Engineer: The target is a Streptomyces anti-sigma factor antagonist: MSPLKITVRGAATGPVVEISGDLDYSSATELRETLPTLALRPGGRLVLDLARMTFCDSSGITALIAARNHALDAGADMALAAVPAHTLRILHIVGLDQIFPLLPSSDSDSGSENAALS

The starting binder is a nanobody: DVQLVESGGGLVQAGGSLGLSCAASGTITNVLKMGWYRQAPGKQREMVATSLLDVLTNYADSAKGRFTISRDNAKNTVYLQMNSLKPEDTAVYYCNYLQLTRTYYIKDYWGQGTQVTVSS

Backbone model:
Amino acid sequence: MSPLKITVRGAATGPVVEISGDLDYSSATELRETLPTLALRPGGRLVLDLARMTFCDSSGITALIAARNHALDAGADMALAAVPAHTLRILHIVGLDQIFPLLPSSDSDSGSENAALS
Amino acid sequence: DVQLVESGGGLVQAGGSLGLSCAASGTITNVLKMGWYRQAPGKQREMVATSLLDVLTNYADSAKGRFTISRDNAKNTVYLQMNSLKPEDTAVYYCNYLQLTRTYYIKDYWGQGTQVTVSS
Repeated sequence: MSPLKITVRGAATGPVVEISGDLDYSSATELRETLPTLALRPGGRLVLDLARMTFCDSSGITALIAARNHALDAGADMALAAVPAHTLRILHIVGLDQIFPLLPSSDSDSGSENAALS
Repeated sequence: DVQLVESGGGLVQAGGSLGLSCAASGTITNVLKMGWYRQAPGKQREMVATSLLDVLTNYADSAKGRFTISRDNAKNTVYLQMNSLKPEDTAVYYCNYLQLTRTYYIKDYWGQGTQVTVSS
């Protein structure tokens, strides 16, 4: 069990929320409480970067949906970046992959550092 | 071990209503989806209604507008309110839970079923 840590940074299109540790029933409220503090604008994008997320249960997935709804209410869109393979499989099984835009990375400044160029 | 128990089935006249419920016999967490399926004699089991995370509901075409699914996450209980019942709704109704385990496997639970019979 890894403590949840949330780091907010800015990108050209909007805030990037970096999530590390376990997003579960004991921690999901912290993400939900972070949402109103974000600088979202109409036409912008909220990105949740899940690269360091170690676990995500039903409460965690519900919080991801809440983040999407928050962005849409603000006139922005929302995307998930670097979704861990285990979580992505669950999203596919339940059909939620159809409502989340998926990005390989949230990094606005890494350029081609994910230069694991194919 | 967790078992699902349906209740509320029975005999009802066409146009009538029934409420089904399904409860777990033990403690279960991380239930992603709760749903109702039905199987009429000689037919395959079919989806009637599902509730994903109490956020997204899905209904078979035959149930839309007449049936309502709801869930009580605190009690791990799922309900199906069936209105305007038709003889075609006669079937055994099963509840189904999909649990996400700590190791990222999906565990599938089914109840024993409850008979719903709609007389004309």

How does it sit on the target?

Analyst: All structures and binding changes here are a model's predictions, not measurements. Numbering is sequential along each chain, not an antibody scheme.

In the binder's CDR1, N30 hydrogen-bonds to target S58 and rests against D57, while L32 meets target S58 and V94. In CDR2, L52 lies against target V94 and L96, L53 against S58 and I61, and V55 against I65. In CDR3, L100 meets target D57 and I90, and I106 covers I90 and I93. Binder R102 forms a salt bridge with target D22, and binder Y104 contacts target F55, C56, H86 and R89.

Engineer: Does mutating the binder from L to F at position 53 make the association less stable?

Analyst: Yes, it is predicted to be less stable. Leucine fits against target S58 and I61. The ring may suit that spot poorly, but this candidate has no reliable placement to inspect.

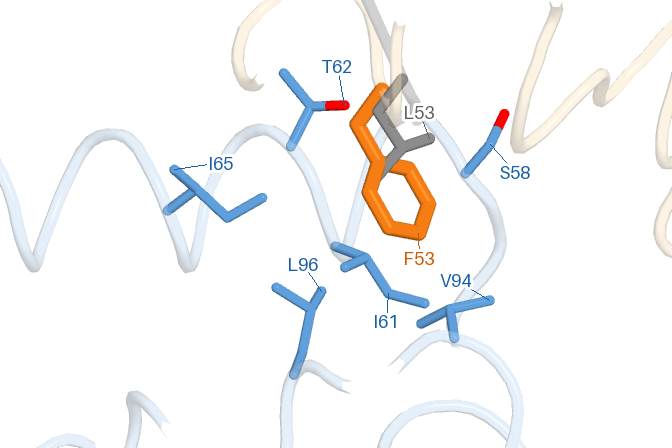
L to F at position 53 near target S58 and I61, with the old side chain gray, the new one orange and target residues blue. Dashes in these pictures mark polar contacts in a single prediction; the discussion ignores those that don't recur across predictions.

Engineer: Take V to Y at position 31, L to V at 32, L to I at 56 and I to N at 106. Tighter or looser than the parent sequence?

Analyst: Much looser, the model predicts, and the binding mode is uncertain. Shortening binder L32 and making I106 polar may uncover target I90, I93 and V94, though no single mutation can be blamed.

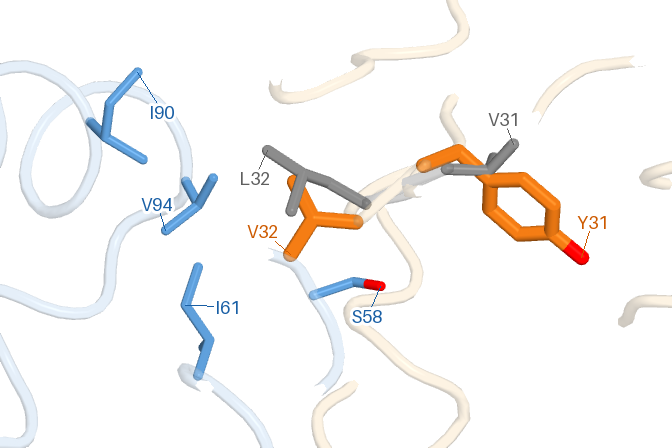
L to V at position 32 and V to Y at 31, near target S58 and V94.

Engineer: Is R to V at position 102 harmful or helpful to the complex?

Analyst: Very harmful, by prediction. Arginine pairs with target D22 and lies against F55. The candidate cannot be placed confidently, but valine lacks both that charge and that reach.

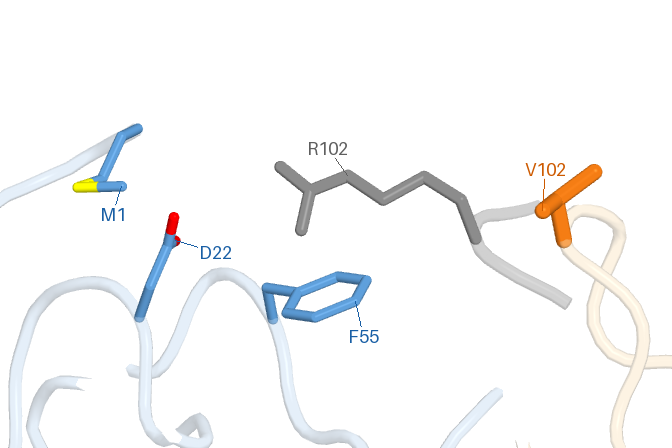
R to V at position 102, near target D22 and F55.

Engineer: Is R to M at position 102 predicted to strengthen or weaken binding?

Analyst: To weaken it, though less than valine. Methionine only grazes target F55 and cannot form the salt bridge, so length alone seems insufficient.

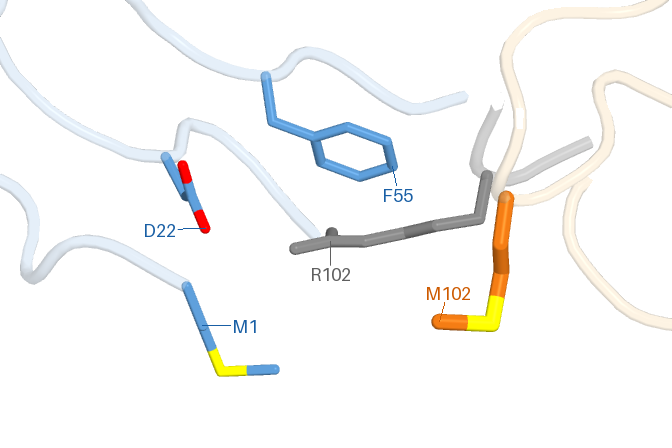
R to M at position 102, near target D22 and F55.

Engineer: Is Y to G at position 104 tolerated without loss of affinity?

Analyst: No, predicted affinity falls sharply. Tyrosine rests on target F55 and H86 and hydrogen-bonds to the C56 backbone, while its own backbone bonds to R89. No dependable arrangement emerges with glycine, which removes the ring and may loosen the loop.

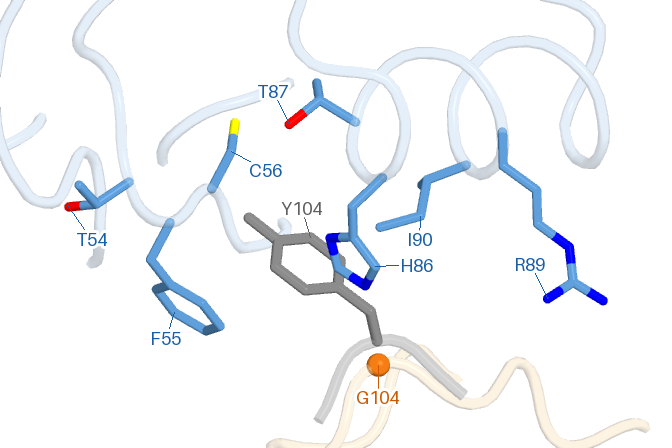
Y to G at position 104, near target F55, C56 and H86.

Engineer: Do N to D at position 30, L to G at 52, L to I at 53 and Y to F at 104 destabilize the association?

Analyst: Yes, greatly in the model, leaving its geometry unresolved. All four alter interface residues. Losing binder L52's cover over target V94 and L96, or the tyrosine hydroxyl, could contribute.

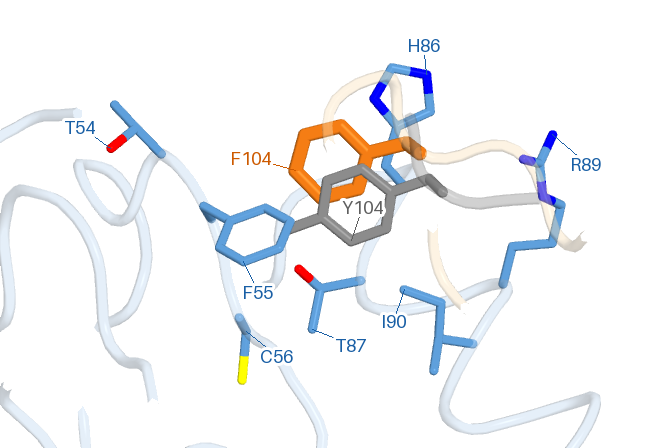
Y to F at position 104, near target F55, C56 and H86.

Engineer: Does R to I at position 102 give a tighter or looser binder?

Analyst: Looser, as computed, with no trustworthy placement. All three uncharged replacements fare worse than arginine, suggesting that pairing with target D22 matters in this parent sequence.

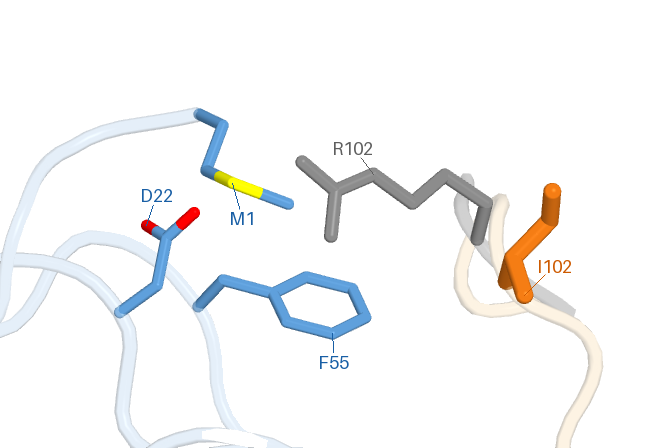
R to I at position 102, near target D22 and F55.

Engineer: Is L to Y at position 56 harmful or helpful?

Analyst: Helpful in the prediction, and this becomes the parent sequence. Leucine only brushes target L96, whereas tyrosine lies against I65, L96 and I99. The larger ring seems to cover a hydrophobic patch, outweighing binder V55's lost packing against target I65.

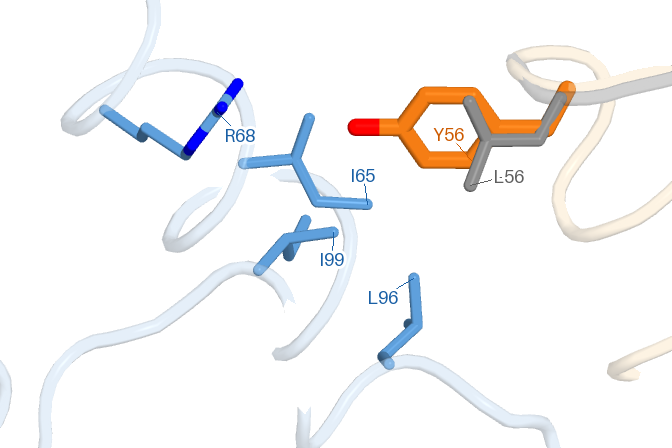
L to Y at position 56, near target I65, L96 and I99.

Engineer: Should V to L at position 55 strengthen or weaken binding?

Analyst: It is predicted to weaken it. Valine skims target T62 and I65. Leucine settles against I65, but binder Y56 loses target I99, so the two neighbors may compete for room.

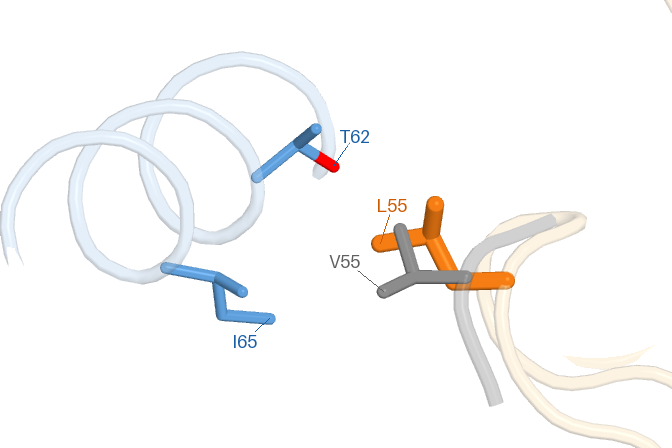
V to L at position 55, near target T62 and I65.

Engineer: Are L to D at position 53, Y to W at 56, Y to L at 104 and I to Y at 106 tolerated?

Analyst: No, much of the expected affinity is lost. Binder residue 53 trades target S58 and I61 for T62, residue 56 loses I65, and residue 104 keeps only H86. Binder N30 also loses target D57 and its bond to the S58 backbone. Added packing by binder L32, V55 and Y106 apparently cannot compensate, though the mutations' effects cannot be separated.

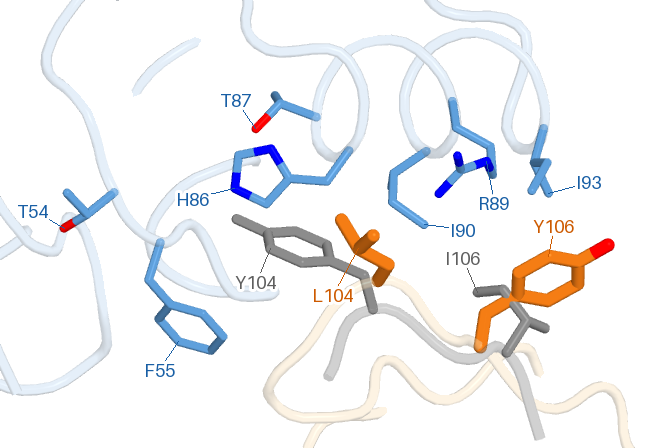
Y to L at position 104 and I to Y at 106, near target H86, I90 and I93.

Engineer: Do K to R at position 33, D to G at 54, T to G at 103 and I to V at 106 make the association less stable?

Analyst: No, the modelled association is more stable, and all four are carried forward. Binder R33 now lightly touches target I93 and V94, and residue 106 shifts from target I90 to I93. Positions 54 and 103 make no lasting contact before or after. These small changes don't explain the gain.

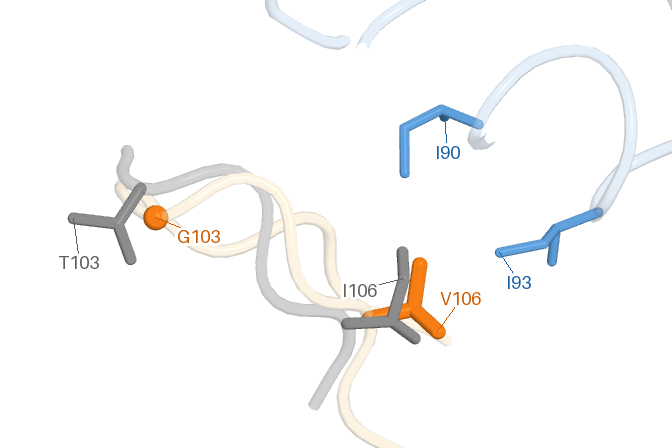
I to V at position 106 and T to G at 103, with target I90 and I93.

Engineer: Against this parent sequence, is Y to G at position 104 tighter or looser?

Analyst: Predicted to be looser. The ring's packing and the hydrogen bonds to target C56 and R89 give way to glancing contacts with H86, R89 and I90. Binder N30 also slips off target D57, so the effect may spread beyond CDR3.

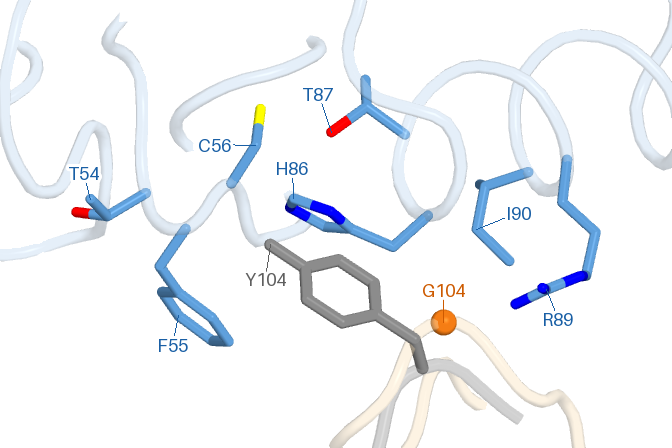
Y to G at position 104, near target H86, R89 and I90.

Engineer: Does Y to N at position 56 harm or help the complex?

Analyst: It harms predicted binding severely. Tyrosine spans target I65, L96 and I99, while asparagine holds no steady contact. It is probably too short and polar for that patch.

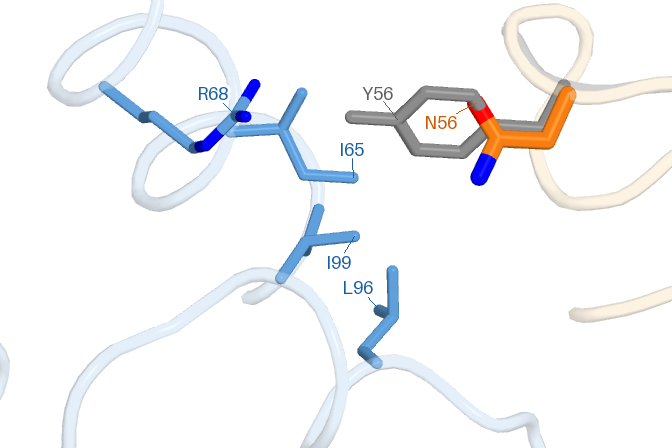
Y to N at position 56, near target I65, L96 and I99.

Engineer: Is L to F at position 98 expected to strengthen or weaken binding?

Analyst: Expected to weaken it. Phenylalanine presses on target I93 and V94, which leucine hardly reaches, but binder V106 loses its contact with I93. The ring may displace a useful neighbor.

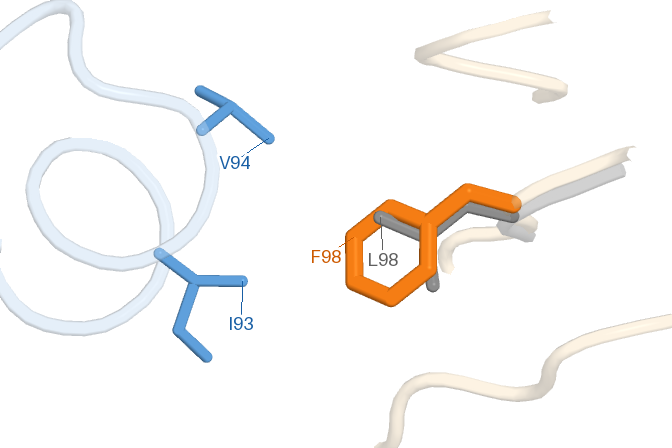
L to F at position 98, near target I93 and V94.

Engineer: Can the binder take N to V at position 30, L to I at 53, Y to N at 104 and Y to F at 105 without losing affinity?

Analyst: No, computed affinity drops steeply, and the docking is uncertain. Valine cannot make N30's side-chain hydrogen bonds at target S58, and asparagine lacks Y104's ring. Either could matter, as could the other two mutations.

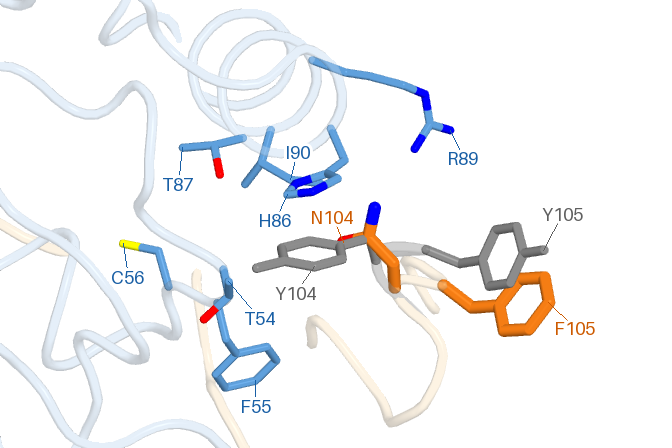
Y to N at position 104 and Y to F at 105, overlaid on the parent's pose near target H86 and R89.

Engineer: Is T to I at position 101 harmful or helpful?

Analyst: Helpful, the model says, and it joins the parent sequence. Neither residue steadily touches the target, and binder Y104 loses its packing on target F55 and its bond to C56. The contacts don't account for this improvement.

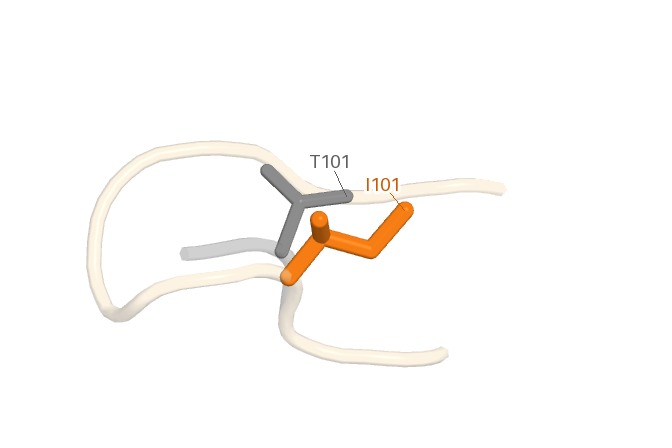
T to I at position 101, with no target residue close enough to draw.

Engineer: Does L to A at position 53 make the association less stable?

Analyst: Yes, far less stable in the prediction. Alanine gives up target S58 and I61 and merely skims T62 and I65. Binder L32 and V55 gain packing, and Y56 gains a hydrogen bond to target R68, but these apparently cannot replace leucine's fit.

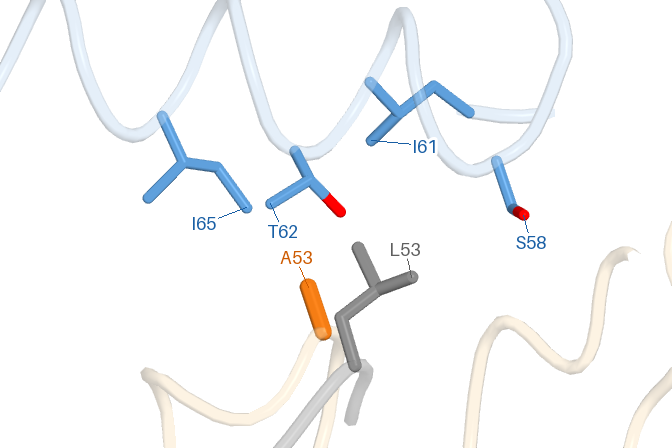
L to A at position 53, near target S58, I61, T62 and I65.

Engineer: Does L to R at position 98 bind more tightly or loosely?

Analyst: Much more loosely, as modelled. Leucine sits just within reach of target I93 and V94, and arginine lies against I93. Bringing a charge to that nonpolar surface probably costs more than the contact returns.

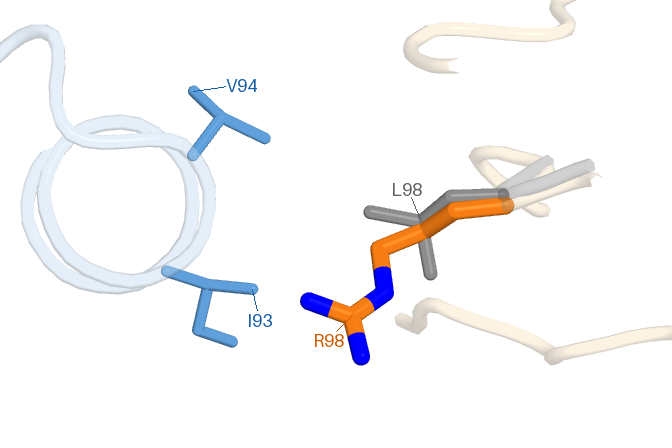
L to R at position 98, near target I93 and V94.

Engineer: In this parent sequence, does L to F at position 53 strengthen or weaken binding?

Analyst: It is predicted to weaken it. Phenylalanine keeps target S58 and I61 and adds I65 and L96, so lost contact is no explanation. With alanine also worse, the site seems to prefer leucine's size and shape.

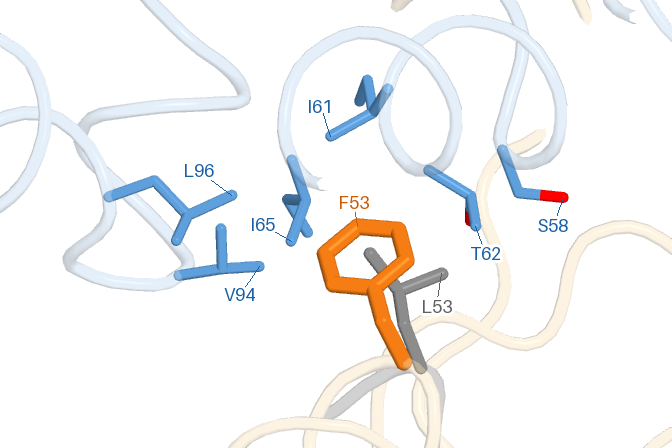
L to F at position 53, near target S58, I61, I65 and L96.

Engineer: Which candidate is best overall?

Analyst: The one completed by T to I at position 101: DVQLVESGGGLVQAGGSLGLSCAASGTITNVLRMGWYRQAPGKQREMVATSLLGVYTNYADSAKGRFTISRDNAKNTVYLQMNSLKPEDTAVYYCNYLQLIRGYYVKDYWGQGTQVTVSS

It also carries K to R at position 33, D to G at 54, L to Y at 56, T to G at 103 and I to V at 106. Its predicted binding is far better than the starting design's, with a confidently modelled interface.

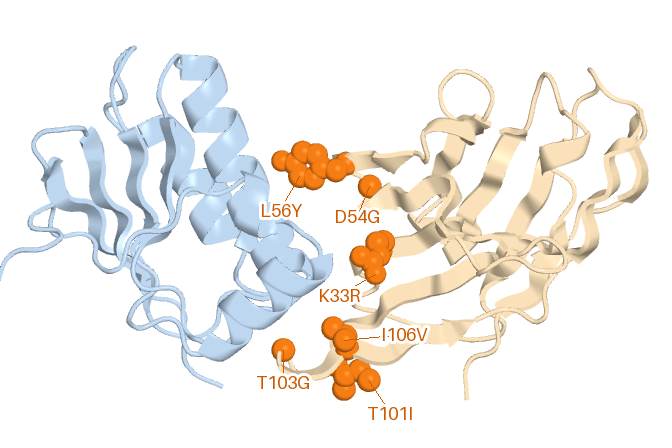
The final complex, with the target pale blue, the binder pale orange and side chains that differ from the start as orange spheres.

Engineer: What does this target want from a binder?

Analyst: The predictions favor well-fitted hydrophobic cover for its helices: an aromatic Y56 over target I65, L96 and I99, and a medium-sized L53 against target S58 and I61. Binder L32, L52, L100 and V106 cover target I90, I93, V94 and L96, though none is varied alone.

They also favor keeping binder N30's hydrogen bonds to target S58, and Y104 against target H86 with its backbone bonded to R89. Arginine is preferred at binder position 102 in the starting design, although its salt bridge is not among the final contacts.

They disfavor small side chains at binder positions 53, 56 and 104, a positive charge at 98, and extra bulk at 53, 55 or 98, even where that bulk touches more of the target.